A binder at this site on a CRM domain-containing protein from Bacilli faced a mixed surface. Acidic, basic and amide side chains lay among a few hydrophobic ones, spread over helices, loops and a strand, and covering such polar groups generally means replacing the water around them.

Target sequence: MLTGKQKHYLRGLAQTTKPLFQLGKNGLSEAYFEQIEEAIEKRELIKINLLQTTEVTVDELANFLKQHDNRIEIAQKIGRTLVIYKASRKEKYQKISTIVTKLGR

Starting nanobody (VHH): QVQLQESGGGLVQAGGSLRLSCAVSGSTSGVAAYGWYRQAPGKQREFVASITSRGRTFYRDSVKGRFTISRDNAKNTVYLQMNSLKPEDTAVYYCNALVQDAEDSNTYYFYWGQGTQVTVSS

In silico complex, binder last:
């Protein structure tokens, strides 16, 4: 669980992060989750845009991701945009999580 | 806080059906979704199905078309109807509530029931 300080840092990063994924007409699926999981393992912070063609809400996307991986943390919800964080398990990708860990001390 | 109690598990032959119930009690303030998870011996707990507070459902691919999650608010109960059961569905099934923090909508808590055993014989 992230502290307020850690969330503040991630929110700052999120403002300059370009969307990597979109969610559209096809909606939520295990295949979609697997794509998210693969990407967040390498990037640790991902921005997802919900296209107007989906009926899924930002809250429902957050629920879905948390239910499939409890280690995913919600950094920001703004309009139709979700920013998620997960510390990578692979040392070579641990860039953001190195900073986040120091902020929790 | 929310409390969850599963029932309806048992032994059933392949191709059969079971209906799991999850009695919901305590405070339901902040519940964003209910879900069913399962854990077979030697395996990690895995997602099976969920239903959001607005009624949106999602299913694990291997159970789509066979399992149905539903909620009866008048009875404070979440159900998992399981049809066309297979031996690989054998597991302890857990009811779960995903609860959103009252002061920080980005923080979520998980609450679990005790589990109910489902055994599907060939």
């Amino acid at each position: 669980m992230l502290t307020g300080k850690q969330k503040h840092y991630l929110r700052g990063l999120a403002q300059t992060t370009k969307p990597l994924f979109q969610l559209g007409k096809n909606g939520l699926s295990e295949a979609y989750f697997e794509q998210i999981e693969e990407a967040i393992e390498k990037r640790e912070l991902i921005k997802i845009n919900l296209l107007q063609t989906t009926e899924v809400t930002v809250d429902e996307l957050a629920n879905f991701l948390k239910q499939h991986d409890n280690r995913i943390e919600i950094a920001q919800k703004i309009g139709r945009t979700l920013v998620i964080y997960k510390a990578s398990r692979k040392e070579k990708y641990q860039k953001i999580s190195t900073i986040v860990t120091k902020l929790g001390r | 806080q929310v409390q969850l109690q599963e029932s309806g598990g048992g032994l059933v032959q392949a191709g059969g059906s079971l209906r799991l119930s999850c009695a919901v009690s305590g405070s339901t303030s902040g519940v964003a979704a209910y879900g069913w998870y399962r854990q077979a011996p030697g395996k990690q707990r895995e997602f099976v199905a969920s239903i959001t507070s607005r009624g949106r459902t999602f299913y694990r691919d291997s159970v789509k078309g066979r399992f149905t999650i539903s909620r009866d608010n008048a009875k404070n109960t979440v159900y998992l109807q399981m049809n066309s059961l297979k031996p690989e569905d054998t597991a302890v099934y857990y009811c779960n509530a995903l609860v959103q923090d009252a002061e920080d909508s980005n923080t979520y808590y998980f609450y679990w029931g005790q589990g109910t055993q489902v055994t599907v014989s060939s």

Residues are numbered sequentially along each chain, not by an antibody scheme. Every swap was in the binder, and each mutant was built on and compared with the running best, initially the starting nanobody. All gains, losses and ties, like the structures themselves, were computed rather than measured.

## Q100I

Gln100 in CDR3 only brushed the target's Asp59 and Lys77. Q100I was predicted to be harmless but no help, and was not kept. Isoleucine merely grazed Lys77, so there was probably little contact at stake.

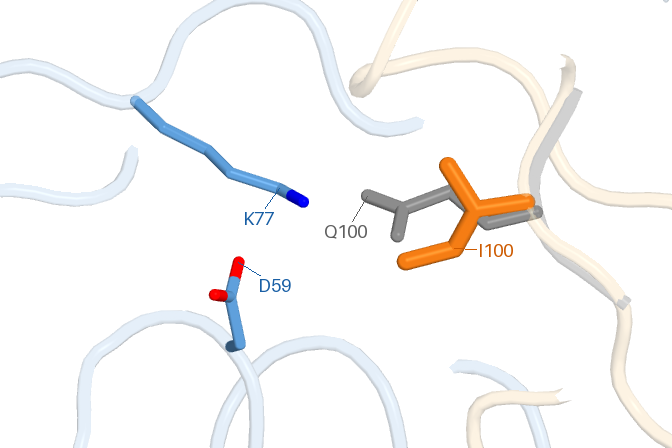
Q100I, with the old side chain in gray, the new one in orange, and target Asp59 and Lys77 in blue. Throughout, dashed lines are the polar contacts of just the one model drawn; the text counts only contacts that most of the models share.

## F58L

Phe58 in CDR2 lay against target Leu28, Ser29, Phe64 and His68. F58L gave a far poorer predicted binder. Leucine held Leu28 and Phe64 but lost Ser29 and His68, suggesting that the patch needed the breadth of a ring.

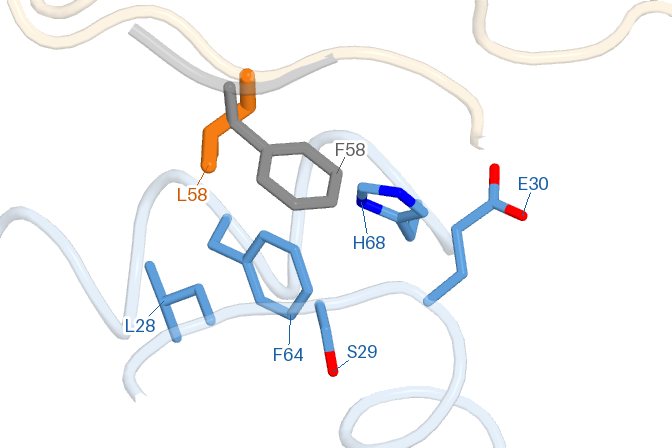
F58L near target Leu28, Ser29, Phe64 and His68.

## L98G

L98G removed a CDR3 side chain that rested on target Asn63, Lys66 and Gln67. It was predicted to be very harmful. Glycine scarcely reached Asn63, and new contacts by binder Arg56 and Tyr108 did not compensate. The swap probably left a gap over the target helix and loosened the binder's backbone.

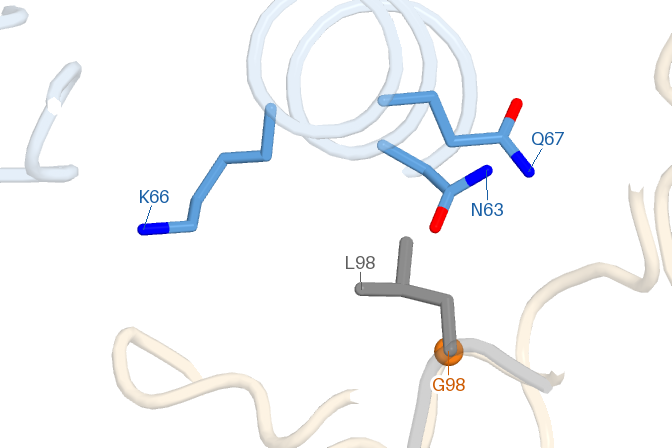
L98G facing target Asn63, Lys66 and Gln67.

## D104Q

Asp104 in CDR3 formed a salt bridge with target Lys7. With D104Q, predicted binding fell sharply. The neutral, longer glutamine hardly met the lysine, and either the lost charge or the added length could have been responsible.

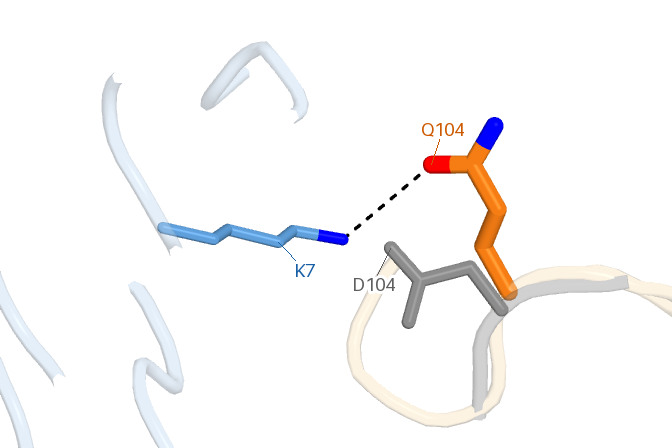
D104Q beside target Lys7.

## L98V/Y108H

This mutant shortened Leu98, which contacted target Asn63, Lys66 and Gln67, and replaced CDR3's Tyr108, which lay on target Lys66 and Ile74 and hydrogen-bonded to Lys77. The pair was predicted to be very harmful. No reliable binding arrangement emerged, so contacts could not explain the loss or assign it to either swap.

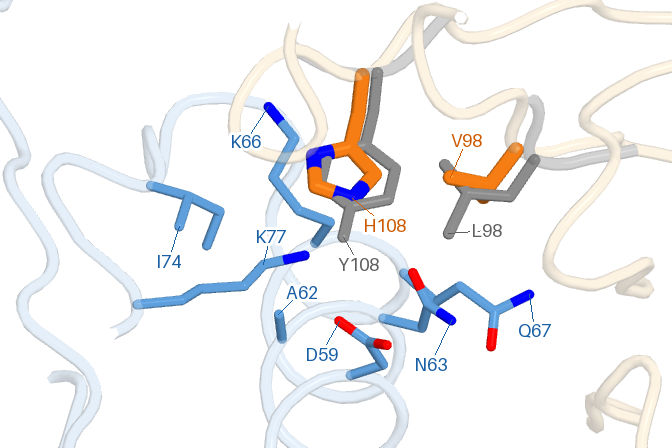
L98V/Y108H with target Asn63, Lys66, Gln67, Ile74 and Lys77.

## S50Q/L98T

Ser50 in CDR2 hydrogen-bonded to target Gln67, on the same stretch of helix that binder Leu98 covered. S50Q/L98T was a much poorer predicted binder and could not be placed on the target with confidence. Crowding at position 50 and lost hydrophobic surface at 98 were both possible causes.

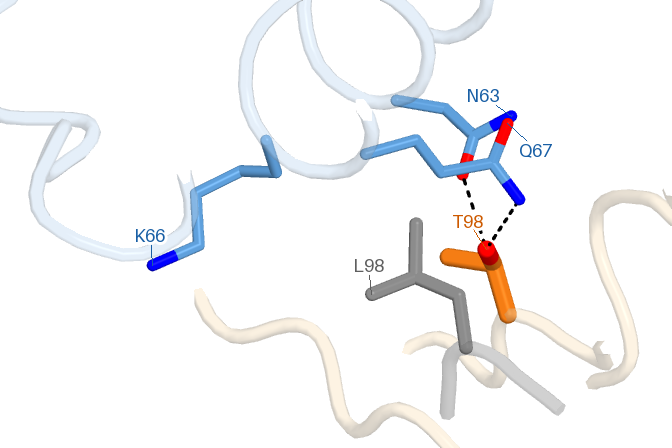
The L98T swap near target Asn63, Lys66 and Gln67.

## A33V/F58L

Ala33 in CDR1 just reached target Asn63 and Gln67, while binder Phe58 covered the patch around target Phe64. A33V/F58L was predicted to be strongly harmful. Valine settled against Asn63 and Gln67, but leucine again missed target Ser29 and His68, and binder Phe47 and Arg56 also lost some contact. F58L had been very costly alone, so valine's effect remained unclear.

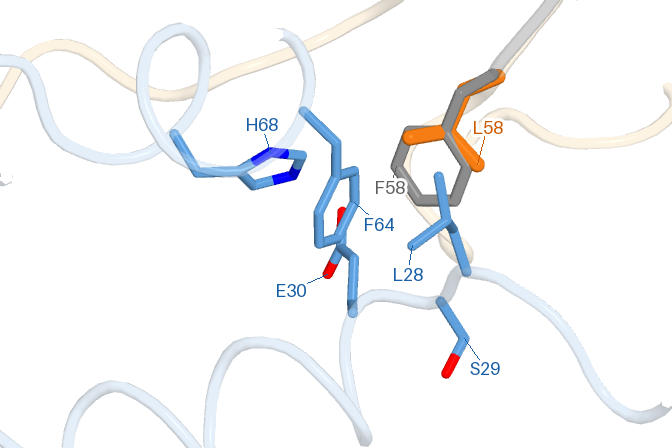
The F58L swap among target Leu28, Ser29, Phe64 and His68.

## D104N

D104N replaced the aspartate paired with target Lys7 by an amide of nearly equal size. The result was a far poorer predicted binder, with asparagine only skimming the lysine. Taken with D104Q, this pointed to the negative charge as the feature that mattered.

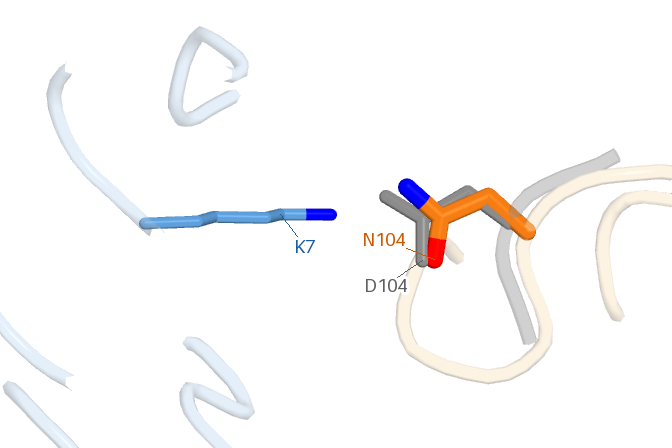
D104N next to target Lys7.

## N106P

Asn106 in CDR3 leaned on Ile74 in the target's strand. N106P was predicted to be severely harmful, and the modelled complex was too uncertain to interpret. Proline restricts the backbone and removes its amide hydrogen, which may have distorted the loop.

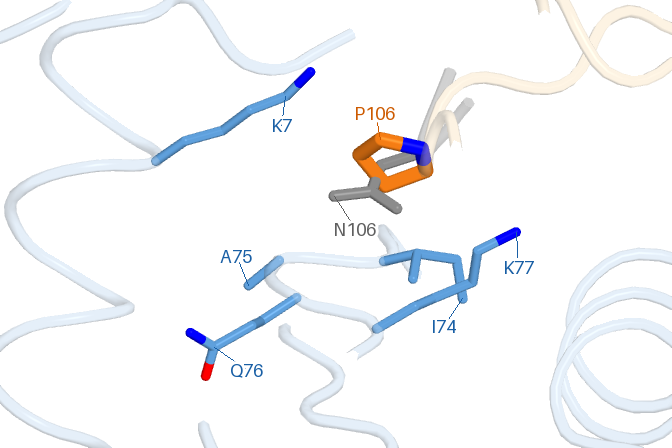
N106P with target Lys7 and Ile74 through Lys77.

## A32S

Ala32 in CDR1 made only glancing contact with target Asn63. A32S was predicted to be helpful and became the running best. Serine hydrogen-bonded to Asn63 through both side chain and backbone, while binder Ala33 closed onto Asn63 and binder Tyr108 onto target Ala62. A small hydroxyl apparently suited this amide without crowding it.

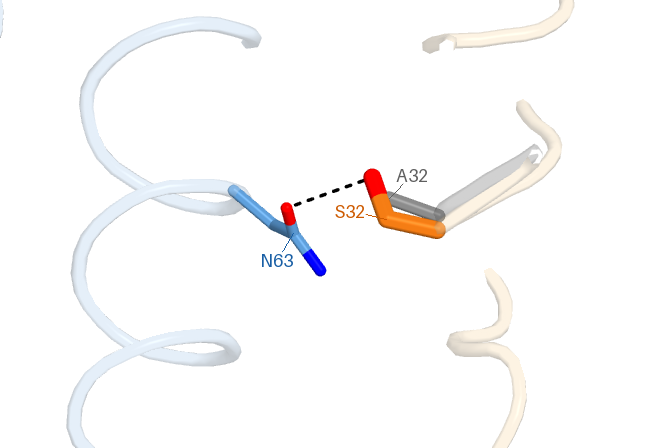
A32S beside target Asn63.

## S50Y/Y108F

Binder Ser50 hydrogen-bonded to target Gln67, and binder Tyr108 to target Lys77 while also resting on Ala62, Lys66 and Ile74. S50Y/Y108F made a much poorer predicted binder. The new Tyr50 pressed against target Phe64 and Gln67 without serine's hydrogen bond, and Phe108 let go of Lys77. Added bulk at 50 or the missing hydroxyl at 108 could have done the damage.

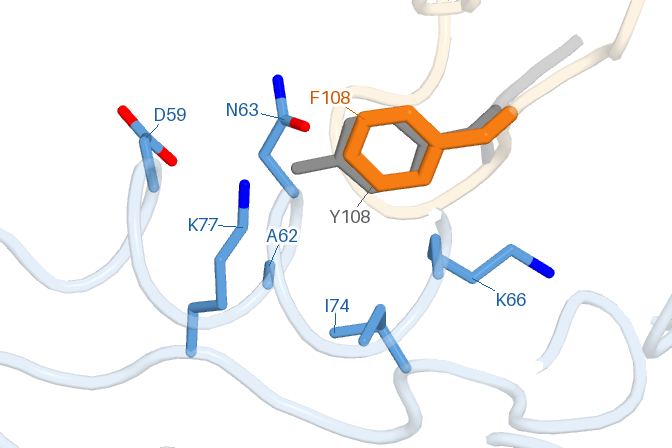
The Y108F swap near target Ala62, Lys66, Ile74 and Lys77.

## N106F

N106F put a ring in place of the asparagine touching target Ile74. It was predicted to be harmful. Phenylalanine spread over target Ile74, Gln76 and Lys77, but binder Tyr108 lost its packing against target Ala62 and Lys77. The ring may have gained its contacts at that neighbor's expense.

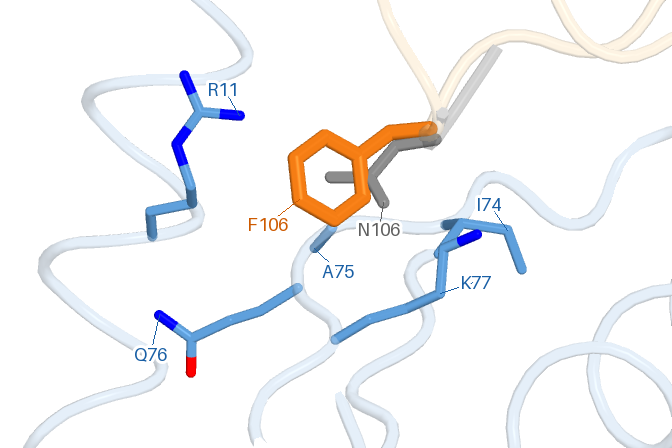
N106F with target Arg11 and Ile74 through Lys77.

## T52S/R56L

In CDR2, Thr52 hydrogen-bonded to target Glu60. Binder Arg56 formed a salt bridge with that glutamate, touched target Val56 and hydrogen-bonded to the backbone of Glu55. T52S/R56L was a better predicted binder, and both swaps were carried forward with A32S.

Serine preserved the bond to Glu60, and leucine simply lay against that residue. Binder Arg54 took over the Glu55 backbone, and binder Gln100 gained a hydrogen bond to target Asp59. This rearrangement may have outweighed the lost salt bridge, though neither swap could be credited alone.

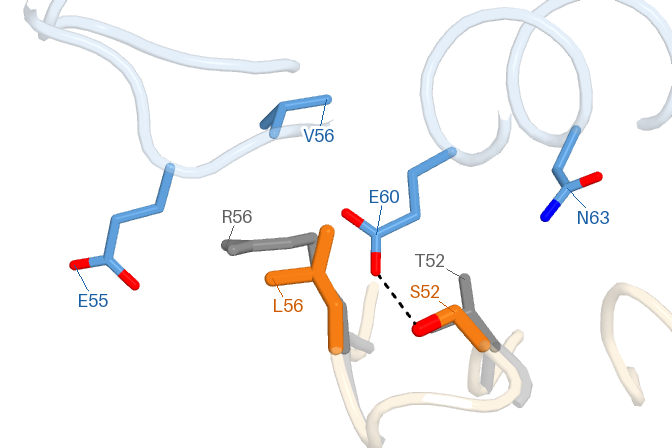
T52S/R56L near target Glu55, Val56, Glu60 and Asn63.

## Q100Y/D104Y

This mutant placed tyrosines at Gln100, now bonded to target Asp59, and at Asp104, the partner of target Lys7. It was predicted to be harmful. Tyr100 met target Lys77 instead, and Tyr104 found no lasting partner. Binder Ser105 and Asn106 traded their strand contacts for backbone hydrogen bonds to Lys7, a shift that seemingly failed to repay the losses.

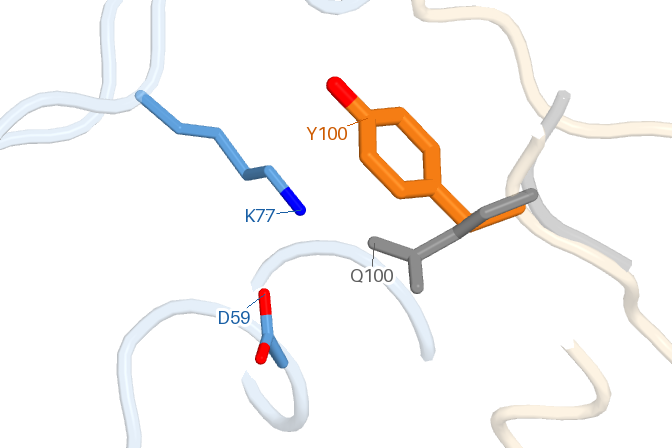
The Q100Y swap with target Asp59 and Lys77.

## N106G

By now binder Asn106 touched both Ile74 and Lys77 of the target. N106G was predicted to be neutral and was not adopted. Glycine only grazed target Lys7 and Ile74, implying that the asparagine side chain had contributed little.

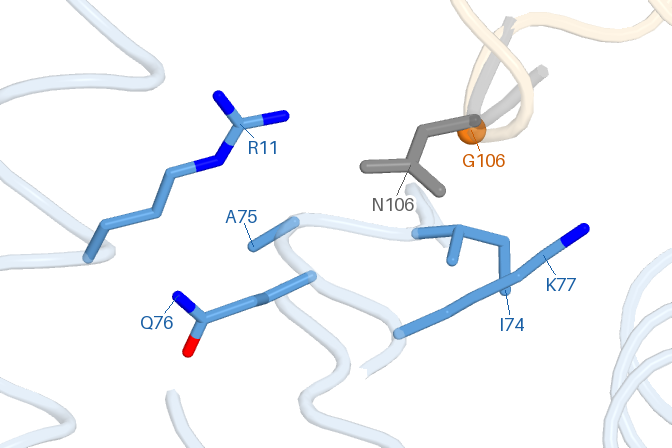
N106G beside target Arg11 and Ile74 through Lys77.

## A102L

Ala102 in CDR3 had no consistent contact with the target. A102L was predicted to be harmless, leaving the running best unchanged. Leucine found no partner either, presumably because this position faced solvent.

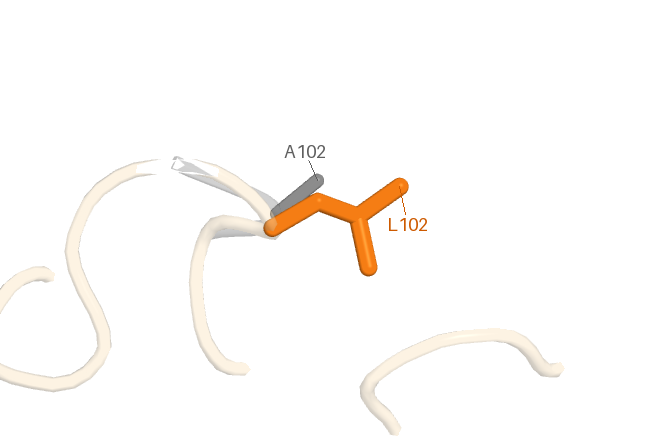
A102L, with no target residue near enough to draw.

## N106T

N106T exchanged the asparagine lying on target Ile74 and Lys77 for a branched, hydroxyl-bearing residue. This better predicted binder became the running best. Threonine hydrogen-bonded to target Lys7 and Arg11 and fitted against Ile74, Gln76 and Lys77. It probably supplied contacts that glycine and asparagine lacked, without phenylalanine's bulk or proline's constraint.

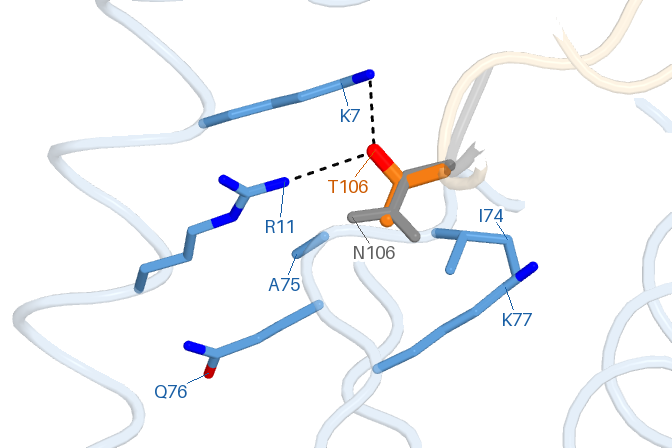
N106T among target Lys7, Arg11, Ile74, Gln76 and Lys77.

## A33S

Binder Ala33 sat against target Asn63. Adding a hydroxyl with A33S was predicted to be harmful. Serine kept that contact and hydrogen-bonded to target Gln67, as did binder Tyr37 and Asn96. However, binder Ser50 lost its bond to Gln67, and binder Gln100 its bond to target Asp59. The new hydroxyl may have upset a network that was already well satisfied.

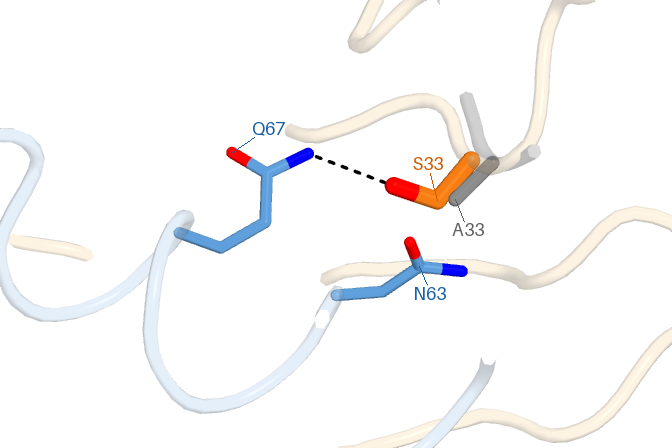
A33S facing target Asn63 and Gln67.

## The resulting design and the target's preferences

The overall best carried A32S/T52S/R56L/N106T. It was a far better predicted binder than the starting nanobody, with a confidently modelled interface.

Final sequence: QVQLQESGGGLVQAGGSLRLSCAVSGSTSGVSAYGWYRQAPGKQREFVASISSRGLTFYRDSVKGRFTISRDNAKNTVYLQMNSLKPEDTAVYYCNALVQDAEDSTTYYFYWGQGTQVTVSS

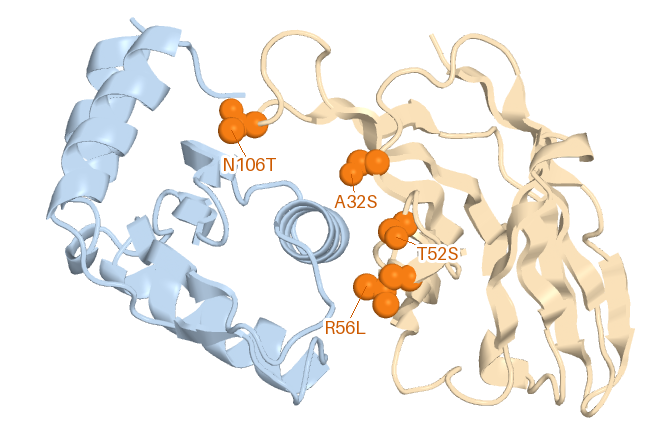
The final complex, with the target in pale blue, the binder in pale orange and the changed side chains as orange spheres.

The predictions favored keeping an aromatic ring at binder position 58 over target Leu28, Phe64 and His68, a leucine-sized hydrophobe at 98 against the helix, and a negative charge at 104 opposite target Lys7. Binder Ser50 and Tyr108 also looked worth keeping, although they were changed only alongside other residues.

Around that core, the predictions favored small hydroxyl side chains at particular places: serine at 32 for target Asn63, and threonine at 106 for target Lys7 and Arg11. Binder Ser52 and Leu56 were favored as a pair beside target Glu60, while positions 100 and 102 each tolerated a hydrophobic swap without gain. The predictions argued against shrinking 58 or 98, neutralizing 104, putting proline or phenylalanine at 106, and adding a hydroxyl at 33, where new hydrogen bonds came at the cost of existing ones.